Editing a helical minibinder against Campylobacter single-stranded DNA-binding protein

The target is single-stranded DNA-binding protein from Campylobacter: MFNKVILVGNLTRDIELRSAGGFMIGSTGIAVTRKYKNGNGENVEDTLFIDITFFGKLSEVANQYLKKGSKLLIEGRLKLDTWQDQQGNTRSKHSVIVENMEMLDNKNTIINNSGNIASGNQVINTKPNYNQTQNNEKYEYVNNDTIPF

The starting binder has 74 residues: GALTEELLENYREALRVLTTFAREYEEYRRNGDPDGAREVWRWFSLARDYADYVLDELEEALREEEARERRRRQ

Backbone model:
């Protein structure tokens, strides 16, 4: 059995971060735009919107480096939620549980103080790298010296 | 194996987080704050998604270990 989603797009909003007992959950969405020609030869643009969720150290790294509009690649698992609304109708929503990410926005992938970077980006340099990763296999992409692809 | 033990610990962590949010939810309900309760429920639901994800990964890891064990015996 196999469930894998790979998406390249832009964050739809700043990451909303919540912690409980030191564990972090980051909630946001991704917009993936496809440009193509339809059967009439017209240029068409359609956009997929889907919620994505980060967990653990990946949440912290994503929140530290990404903002609304940031471009990234994510790799994760597709999840379907199904429920009944108050009218008895079945409702459903897909989302992605993010397993890995790569930042594709060149302006803030490393420590720098360029004038064109958003004002909050300059404080990224001061975050310490605690224990480099307590379980390298699981969080290798969140080490600030080895930010994921 | 080592992957299975890591997944078990992650699942325990997810359950602790769920318990924390469930207690916060009940507190907001008890205090008559339905907006606070609704917001915490959203985070509880995301924590539940993580717990489900880890459980699925654990089940897969256990099945793979069992399948490898059967192949070695045959």
């Amino acid at each position: 059995m196999f469930n894998k989603v790979i998406l390249v797009g832009n964050l739809t909003r700043d990451i909303e971060l919540r912690s409980a007992g030191g564990f972090m959950i980051g909630s946001t969405g991704i917009a993936v735009t496809r440009k193509y020609k339809n059967g009439n030869g017209e240029n068409v643009e359609d956009t997929l919107f889907i919620d994505i969720t980060f967990f653990g150290k990946l949440s912290e790294v994503a929140n530290q480096y990404l903002k609304k509009g940031s471009k990234l690649l994510i790799e994760g698992r597709l999840k379907l939620d199904t429920w009944q609304d108050q009218q008895g109708n079945t409702r459903s929503k897909h989302s992605v549980i993010v397993e890995n990410m790569e930042m594709l926005d060149n302006k803030n992938t490393i420590i720098n103080n360029s004038g064109n970077i958003a004002s909050g980006n300059q404080v990224i340099n001061t975050k310490p790298n605690y224990n480099q990763t307590q379980n390298n296999e699981k969080y290798e992409y969140v080490n600030n010296d080895t930010i994921p692809f | 194996g080592a992957l299975t033990e890591e997944l078990l610990e992650n699942y325990r962590e997810a359950l602790r987080v769920l318990t924390t949010f469930a207690r916060e939810y009940e507190e907001y309900r008890r205090n008559g704050d339905p907006d606070g309760a609704r917001e915490v429920w959203r985070w509880f639901s995301l924590a539940r998604d993580y717990a489900d994800y880890v459980l699925d990964e654990l089940e897969e890891a256990l099945r793979e270990e069992e399948a490898r064990e059967r192949r070695r015996r045959q």

The site lies mainly on the target's strands, where a hydrophobic patch around A20, F23, I25 and F55 is bordered by charged residues, including E16, R18, R77, K79 and E99. The binder meets it with two helices, the first carrying V17, F21 and E24, the second W43, Y50 and Y53. All structures and binding effects here are computed, not measured.

Each variant is built on and compared with the reference, the best design so far, which stays in place unless a replacement is stated. Residues belong to the binder unless marked as the target's.

1. Is Y50M likely to make the binder stickier toward the target? No, likely far less sticky. Y50, on the second helix, rests against target F23 and F55. Methionine still reaches both and adds target F149, but the binder shifts and Y53 loses its hydrogen bond to target E99. A flexible chain may seat less well than a flat ring among these phenylalanines.

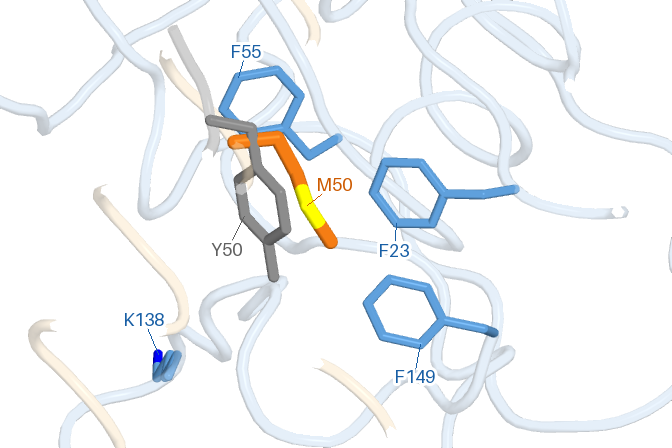
Y50M beside target F23, F55 and F149, with the old side chain in gray, the new one in orange and target residues in blue. These views use one predicted model apiece and draw its polar contacts as dashes; the text goes by what most predictions agree on, which may be fewer bonds.

2. If we introduce L7I/Y53F, should we expect the binder to improve? No, expect a steep decline. Position 7 makes no lasting contact either way. At 53, removing the hydroxyl ends the hydrogen bond to target E99, and contact with target I97 goes too. The binder moves, and E57 loses its salt bridge to target R77. Y53F is the likelier cause, though it is not isolated.

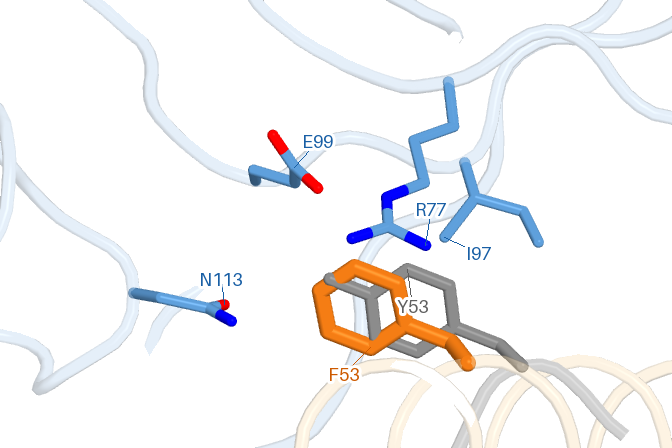
Y53F with target R77, I97 and E99.

3. If we make E13Q/V40K/R42K/A47D, do we lose affinity? Yes, predicted affinity falls sharply, and no reliable binding arrangement emerges. In the reference, E13 lies against target F23 and R42 pairs with target E16, while V40 and A47 only graze target R18 and I25, respectively. Aspartate beside the greasy I25 could be costly, but the four edits cannot be separated.

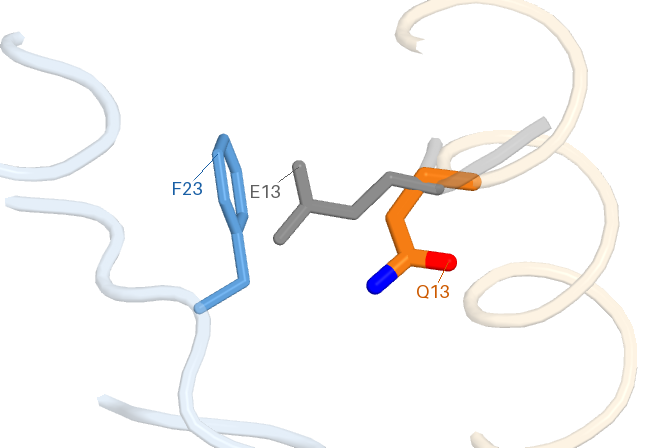
E13Q near target F23, with the variant overlaid on the earlier pose.

4. Relative to the reference, would V17T be expected to raise or lower binding? Lower it, most likely by a lot. V17, on the first helix, nestles against target A20 and F23. Threonine keeps A20 and hydrogen-bonds to its backbone, but loses F23 as the binder shifts. The two side chains have similar shapes, so the added polarity probably suits this hydrophobic spot poorly.

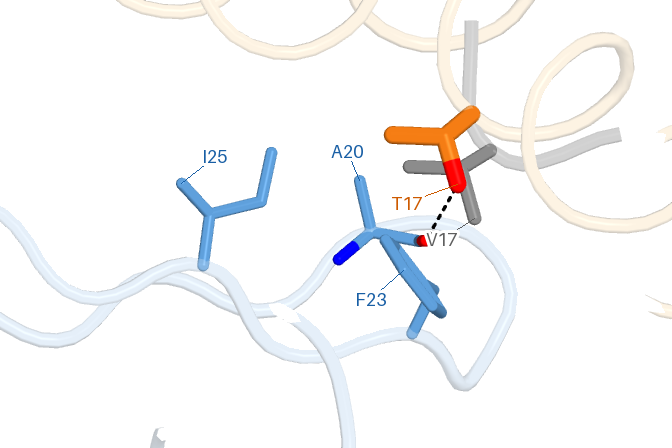
V17T with target A20, F23 and I25.

5. Would V17Y/Y50L/Y53N/E60F help or hurt the interaction? Hurt it badly, by prediction, leaving the binder without a dependable placement. E60 has no stable contact to lose, but the other edits put a bulky ring beside target A20 and F23 and remove both tyrosines from the second helix. Crowding and lost aromatic packing are both plausible causes.

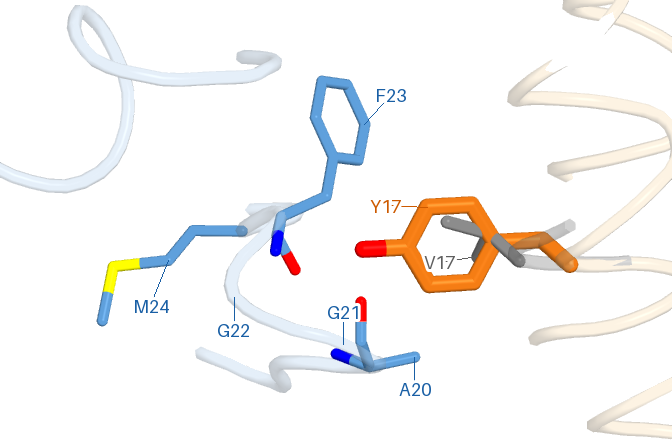
V17Y near target A20 and F23, with the variant overlaid on the earlier pose.

6. How would you characterise the effect of E6Q on binding? Favourable: predicted binding improves, and this variant becomes the reference. E6, early in the first helix, only brushes target N135, and the uncharged glutamine only brushes target P148. The binder settles differently and Y53 gains target F149, but the faint contacts at position 6 do not explain the improvement.

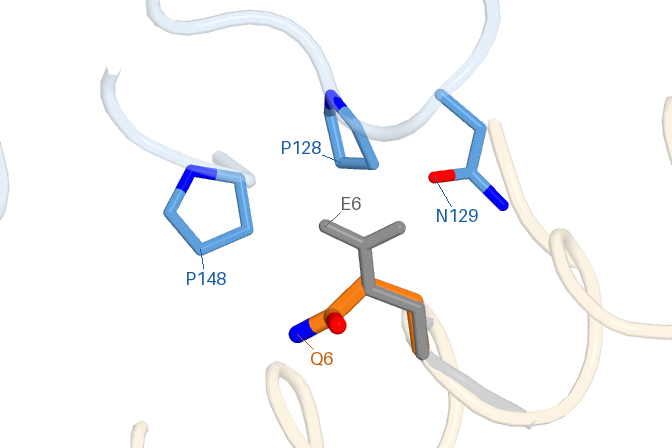
E6Q with target P128, N129 and P148, with the old binder overlaid on the new pose.

7. Is V17A likely to make the binder stickier? No, likely less sticky. Alanine remains nonpolar but scarcely reaches target A20 and F23, where valine fits closely. Together with the threonine result, this suggests that position 17 needs enough bulk as well as hydrophobicity.

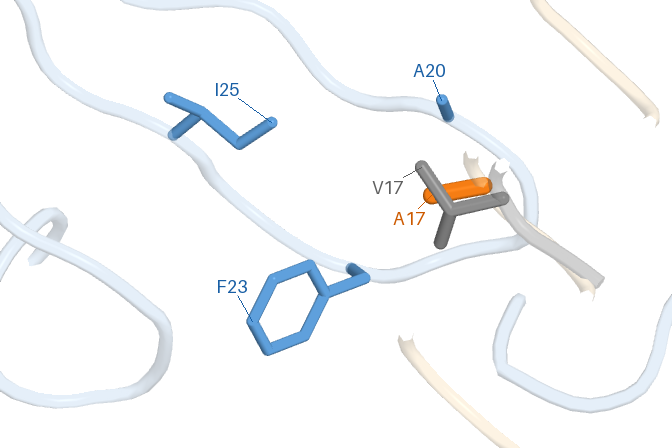
V17A with target A20, F23 and I25.

8. If we introduce E13V/W41F, should we expect an improvement? Yes, improvement is expected, and both edits enter the reference. Position 13 stays against target F23, now offering the ring a nonpolar neighbour in place of a charged one. Position 41, on the second helix, has no persistent contact before or after. The valine is an attractive explanation, but neither edit is tested alone.

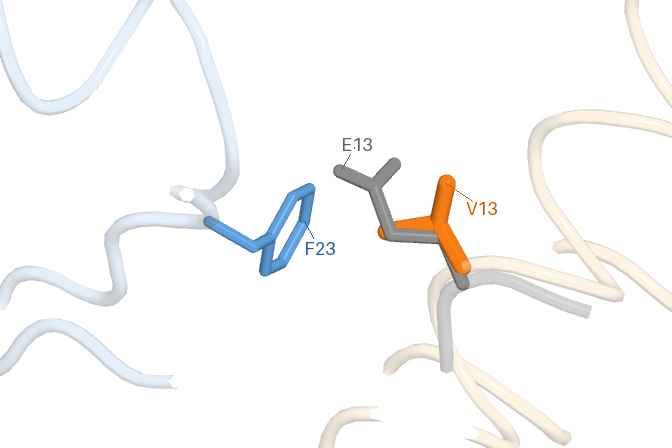
E13V beside target F23.

9. If we make S45R, do we lose affinity? No, predicted affinity stays about the same, and the reference stands. S45, on the second helix, makes no regular contact, and the longer arginine just skims target W83. So light a touch apparently adds little.

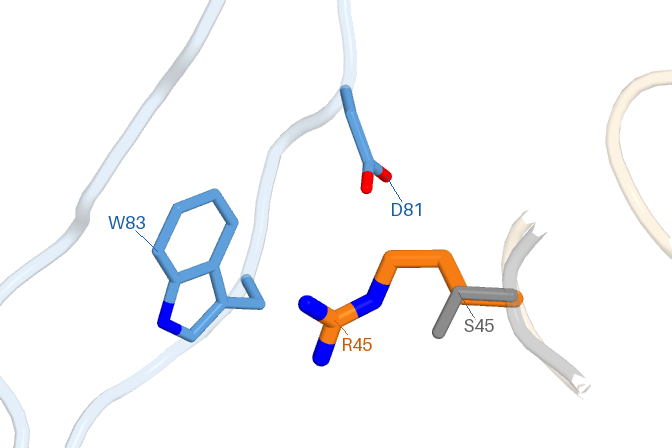
S45R near target D81 and W83, with the old binder overlaid on the new pose.

10. Would E24I/E39W/R42P/L46V be expected to raise or lower binding? Lower it greatly, most likely, and the model cannot place the binder with confidence. The edits remove the charges that pair E24 with target R18 and R42 with target E16, and shorten L46, which lies on target I25. Proline may also distort the second helix. Any relief from removing E39's charge near target E16 appears to be outweighed.

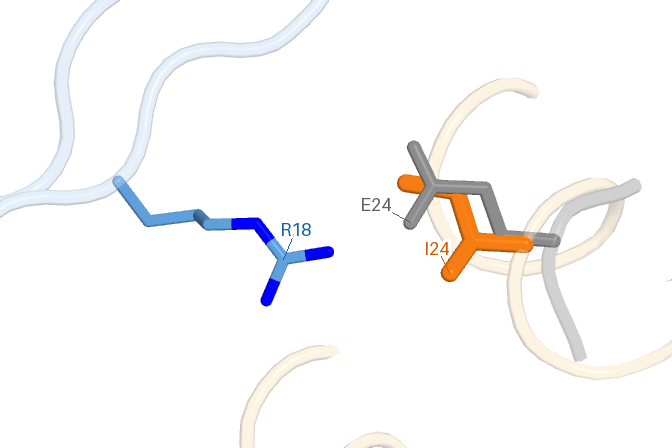
E24I near target R18, with the variant overlaid on the earlier pose.

11. Would T20V/S45R/E57R/E66A help or hurt? Help, according to the prediction, and all four edits join the reference. Position 20 stays on target A20, and position 66 remains out of contact. R45 now lies against target W83 and forms a salt bridge with target D81. R57 gives up glutamate's attraction to target R77, sitting near that like charge, but reaches target I147.

Nearby, F41 gains target W83 and R48 pairs with target D81, while R16 hydrogen-bonds to the backbone of target G21. D49 and D56 lose their salt bridges to target K79 and R77. Since S45R alone changes little, the gain seems to need at least one of the other edits.

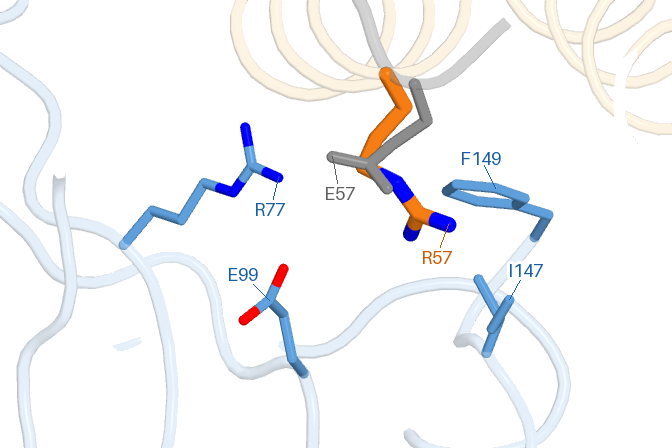
E57R with target R77, E99, I147 and F149.

12. How would you characterise the effect of R38L/E39A/Y50H/E60Q? Strongly unfavourable: predicted binding suffers. Position 38 still only grazes target Q86, and alanine removes E39's charge near target E16. However, the smaller, more polar H50 keeps target F23 and F55 but loses F149, and Q60 drops the salt bridge that E60 now makes with target R77. Either loss could matter, and the shifted binder also loses F41's contact with target W83.

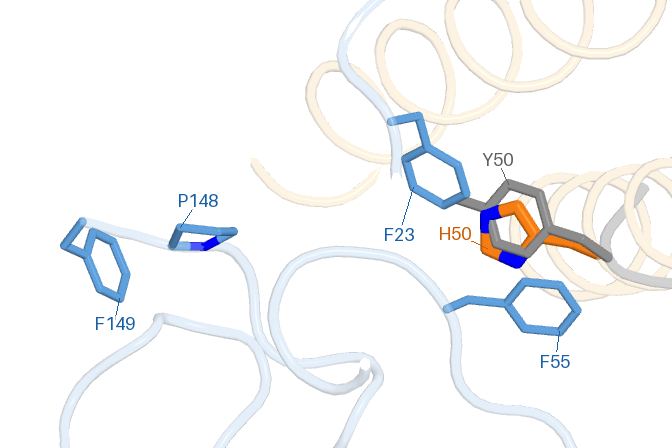
Y50H with target F23, F55 and F149.

13. Is V17M/R42N likely to make the binder stickier? No, likely less sticky. Methionine keeps target A20 and F23 and extends to target I25, but asparagine abandons the salt bridge to target E16. Y50 and Y53 both lose target F149, although R57 finds target D145. The longer side chain, the missing charge or both may be responsible.

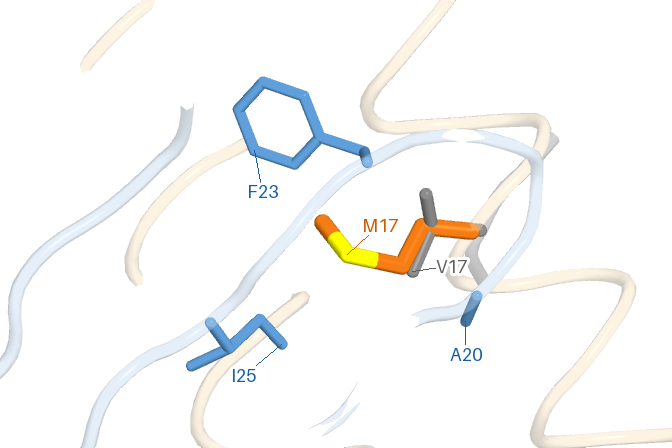
V17M with target A20, F23 and I25.

14. If we introduce V13E/W43F/L46K/E60A, should we expect an improvement? No, expect a large decline. Glutamate returns beside target F23, and F43 meets the same target residues as tryptophan (E16, R18, I25 and S27) with a smaller ring. K46 hydrogen-bonds to target S27 but brings a charge against target I25. A60 loses target R77, which D56 picks up. Poorer hydrophobic packing is a plausible shared cause.

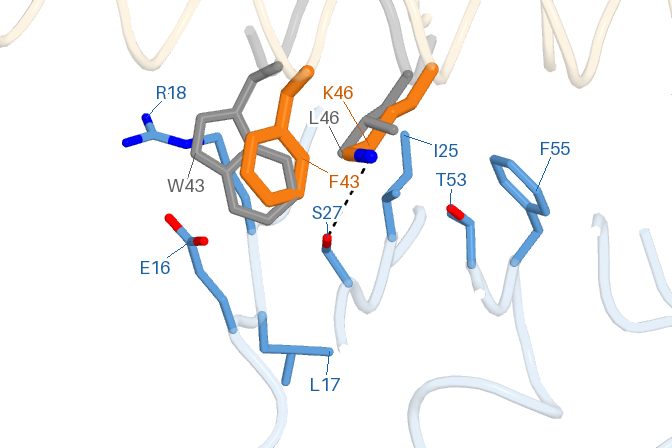
W43F and L46K with target E16, R18, I25, S27 and T53.

15. If we make V17Q/F41Y/Y50F/R57Y, do we lose affinity? Yes, predicted affinity drops steeply. Y41 and F50 keep their predecessors' partners, and Y57 lies against target T146 and I147. Q17 adds target I25 and hydrogen-bonds to the backbone of target A20 and F23, while R16 loses its bond to target G21. As with threonine, a polar group at 17 may be the trouble, though the other edits cloud that inference.

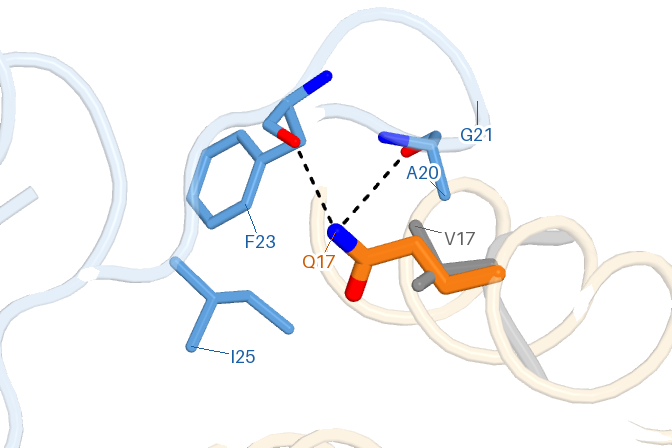
V17Q with target A20, G21, F23 and I25.

16. Would V17L/E60W be expected to raise or lower binding? Lower it considerably, most likely. Leucine adds target I25 to valine's contacts, yet F21 comes away from target A20, hinting that extra bulk disturbs the first helix's fit. W60 loses the salt bridge to target R77 and finds no lasting partner, although D56 again steps in. Either edit could account for the decline.

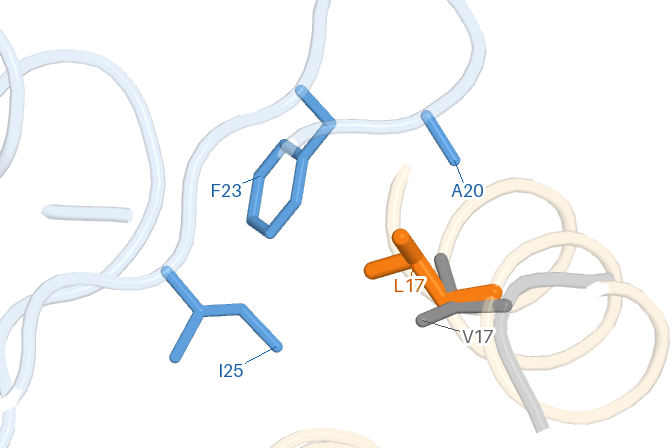
V17L with target A20, F23 and I25.

17. Would R45K/Y53F help or hurt? Hurt, and the predicted loss is large. Lysine keeps the salt bridge to target D81, but both it and F41 lose contact with target W83. Arginine's flat charged group may suit that ring better. F53 retains its neighbours but cannot hydrogen-bond to target E99. Both variants containing Y53F fare poorly, which points to the hydroxyl without isolating it.

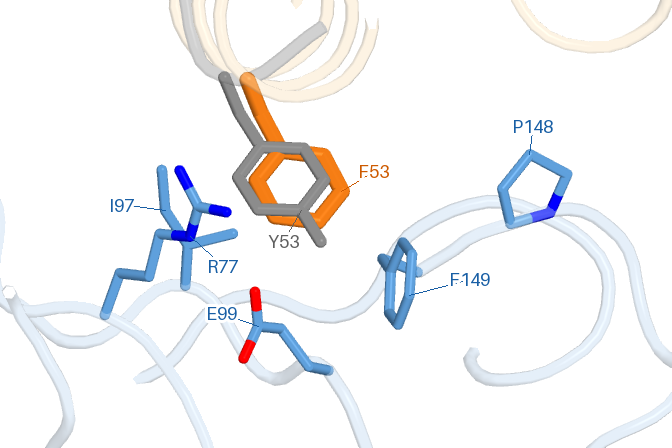
Y53F with target R77, I97, E99 and F149.

18. How would you characterise the effect of E24M/W43S/R45S/Y50R? Very unfavourable: predicted binding suffers, and no trustworthy complex is found. The edits remove the charges paired with target R18 and D81, replace the broad W43 ring with a small serine, and introduce a charge where Y50 meets the target's phenylalanines. Too much changes to single out one cause.

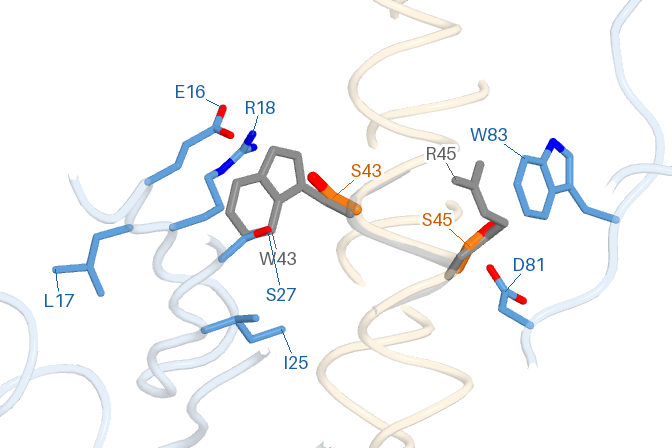
W43S and R45S near target R18, I25, D81 and W83, with the variant overlaid on the earlier pose.

19. Is Y50F likely to make the binder stickier? No, binding is likely about unchanged, and Y50 stays. Phenylalanine preserves the contacts with target F23, F55 and F149. Set against the methionine result, this suggests that the six-membered ring matters here and the hydroxyl is dispensable.

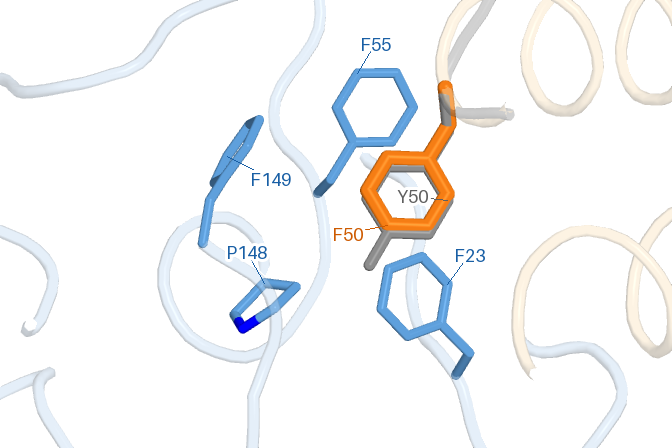
Y50F with target F23, F55 and F149.

The best design overall is variant 11, carrying E6Q/E13V/T20V/W41F/S45R/E57R/E66A. It has a confidently modelled interface and is predicted to bind far better than the starting binder.

Its sequence is: GALTEQLLENYRVALRVLTVFAREYEEYRRNGDPDGAREVFRWFRLARDYADYVLDRLEEALREEAARERRRRQ

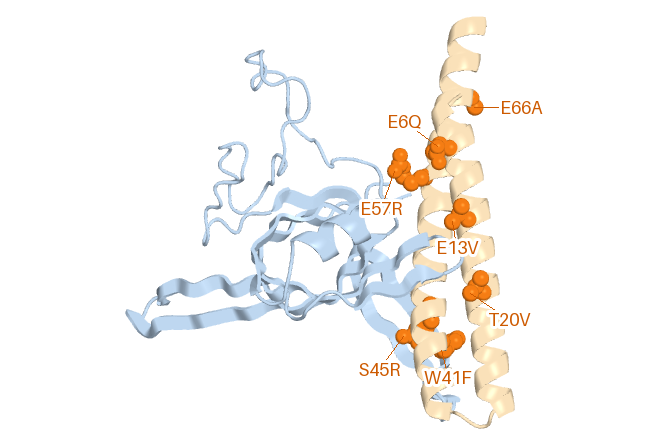
The final complex, with the target in pale blue, the binder in pale orange and side chains that differ from the start as orange spheres.

For this target, the predictions favour compact nonpolar side chains on the first helix, facing target A20 and F23. The evidence is strongest for V17, while V13 and V20 arrive only alongside other edits. On the second helix, they favour tyrosine or phenylalanine at 50 among the target's phenylalanines. Less directly, they support tyrosine at 53 for its bond to target E99, and W43 and L46 over target I25.

Around this core, the favoured design pairs E24 with target R18, R42 with target E16, R45 and R48 with target D81, D52 with target K79, and E60 with target R77, while F41 and R45 cover target W83. None of these pairings is shown to be essential on its own. The predictions argue against shrinking position 17 or making it polar, removing the ring at 50 and, more tentatively, enlarging 17 or dropping the hydroxyl at 53. An added hydrogen bond or contact is not enough by itself, since several variants gain one and are still predicted to bind less well.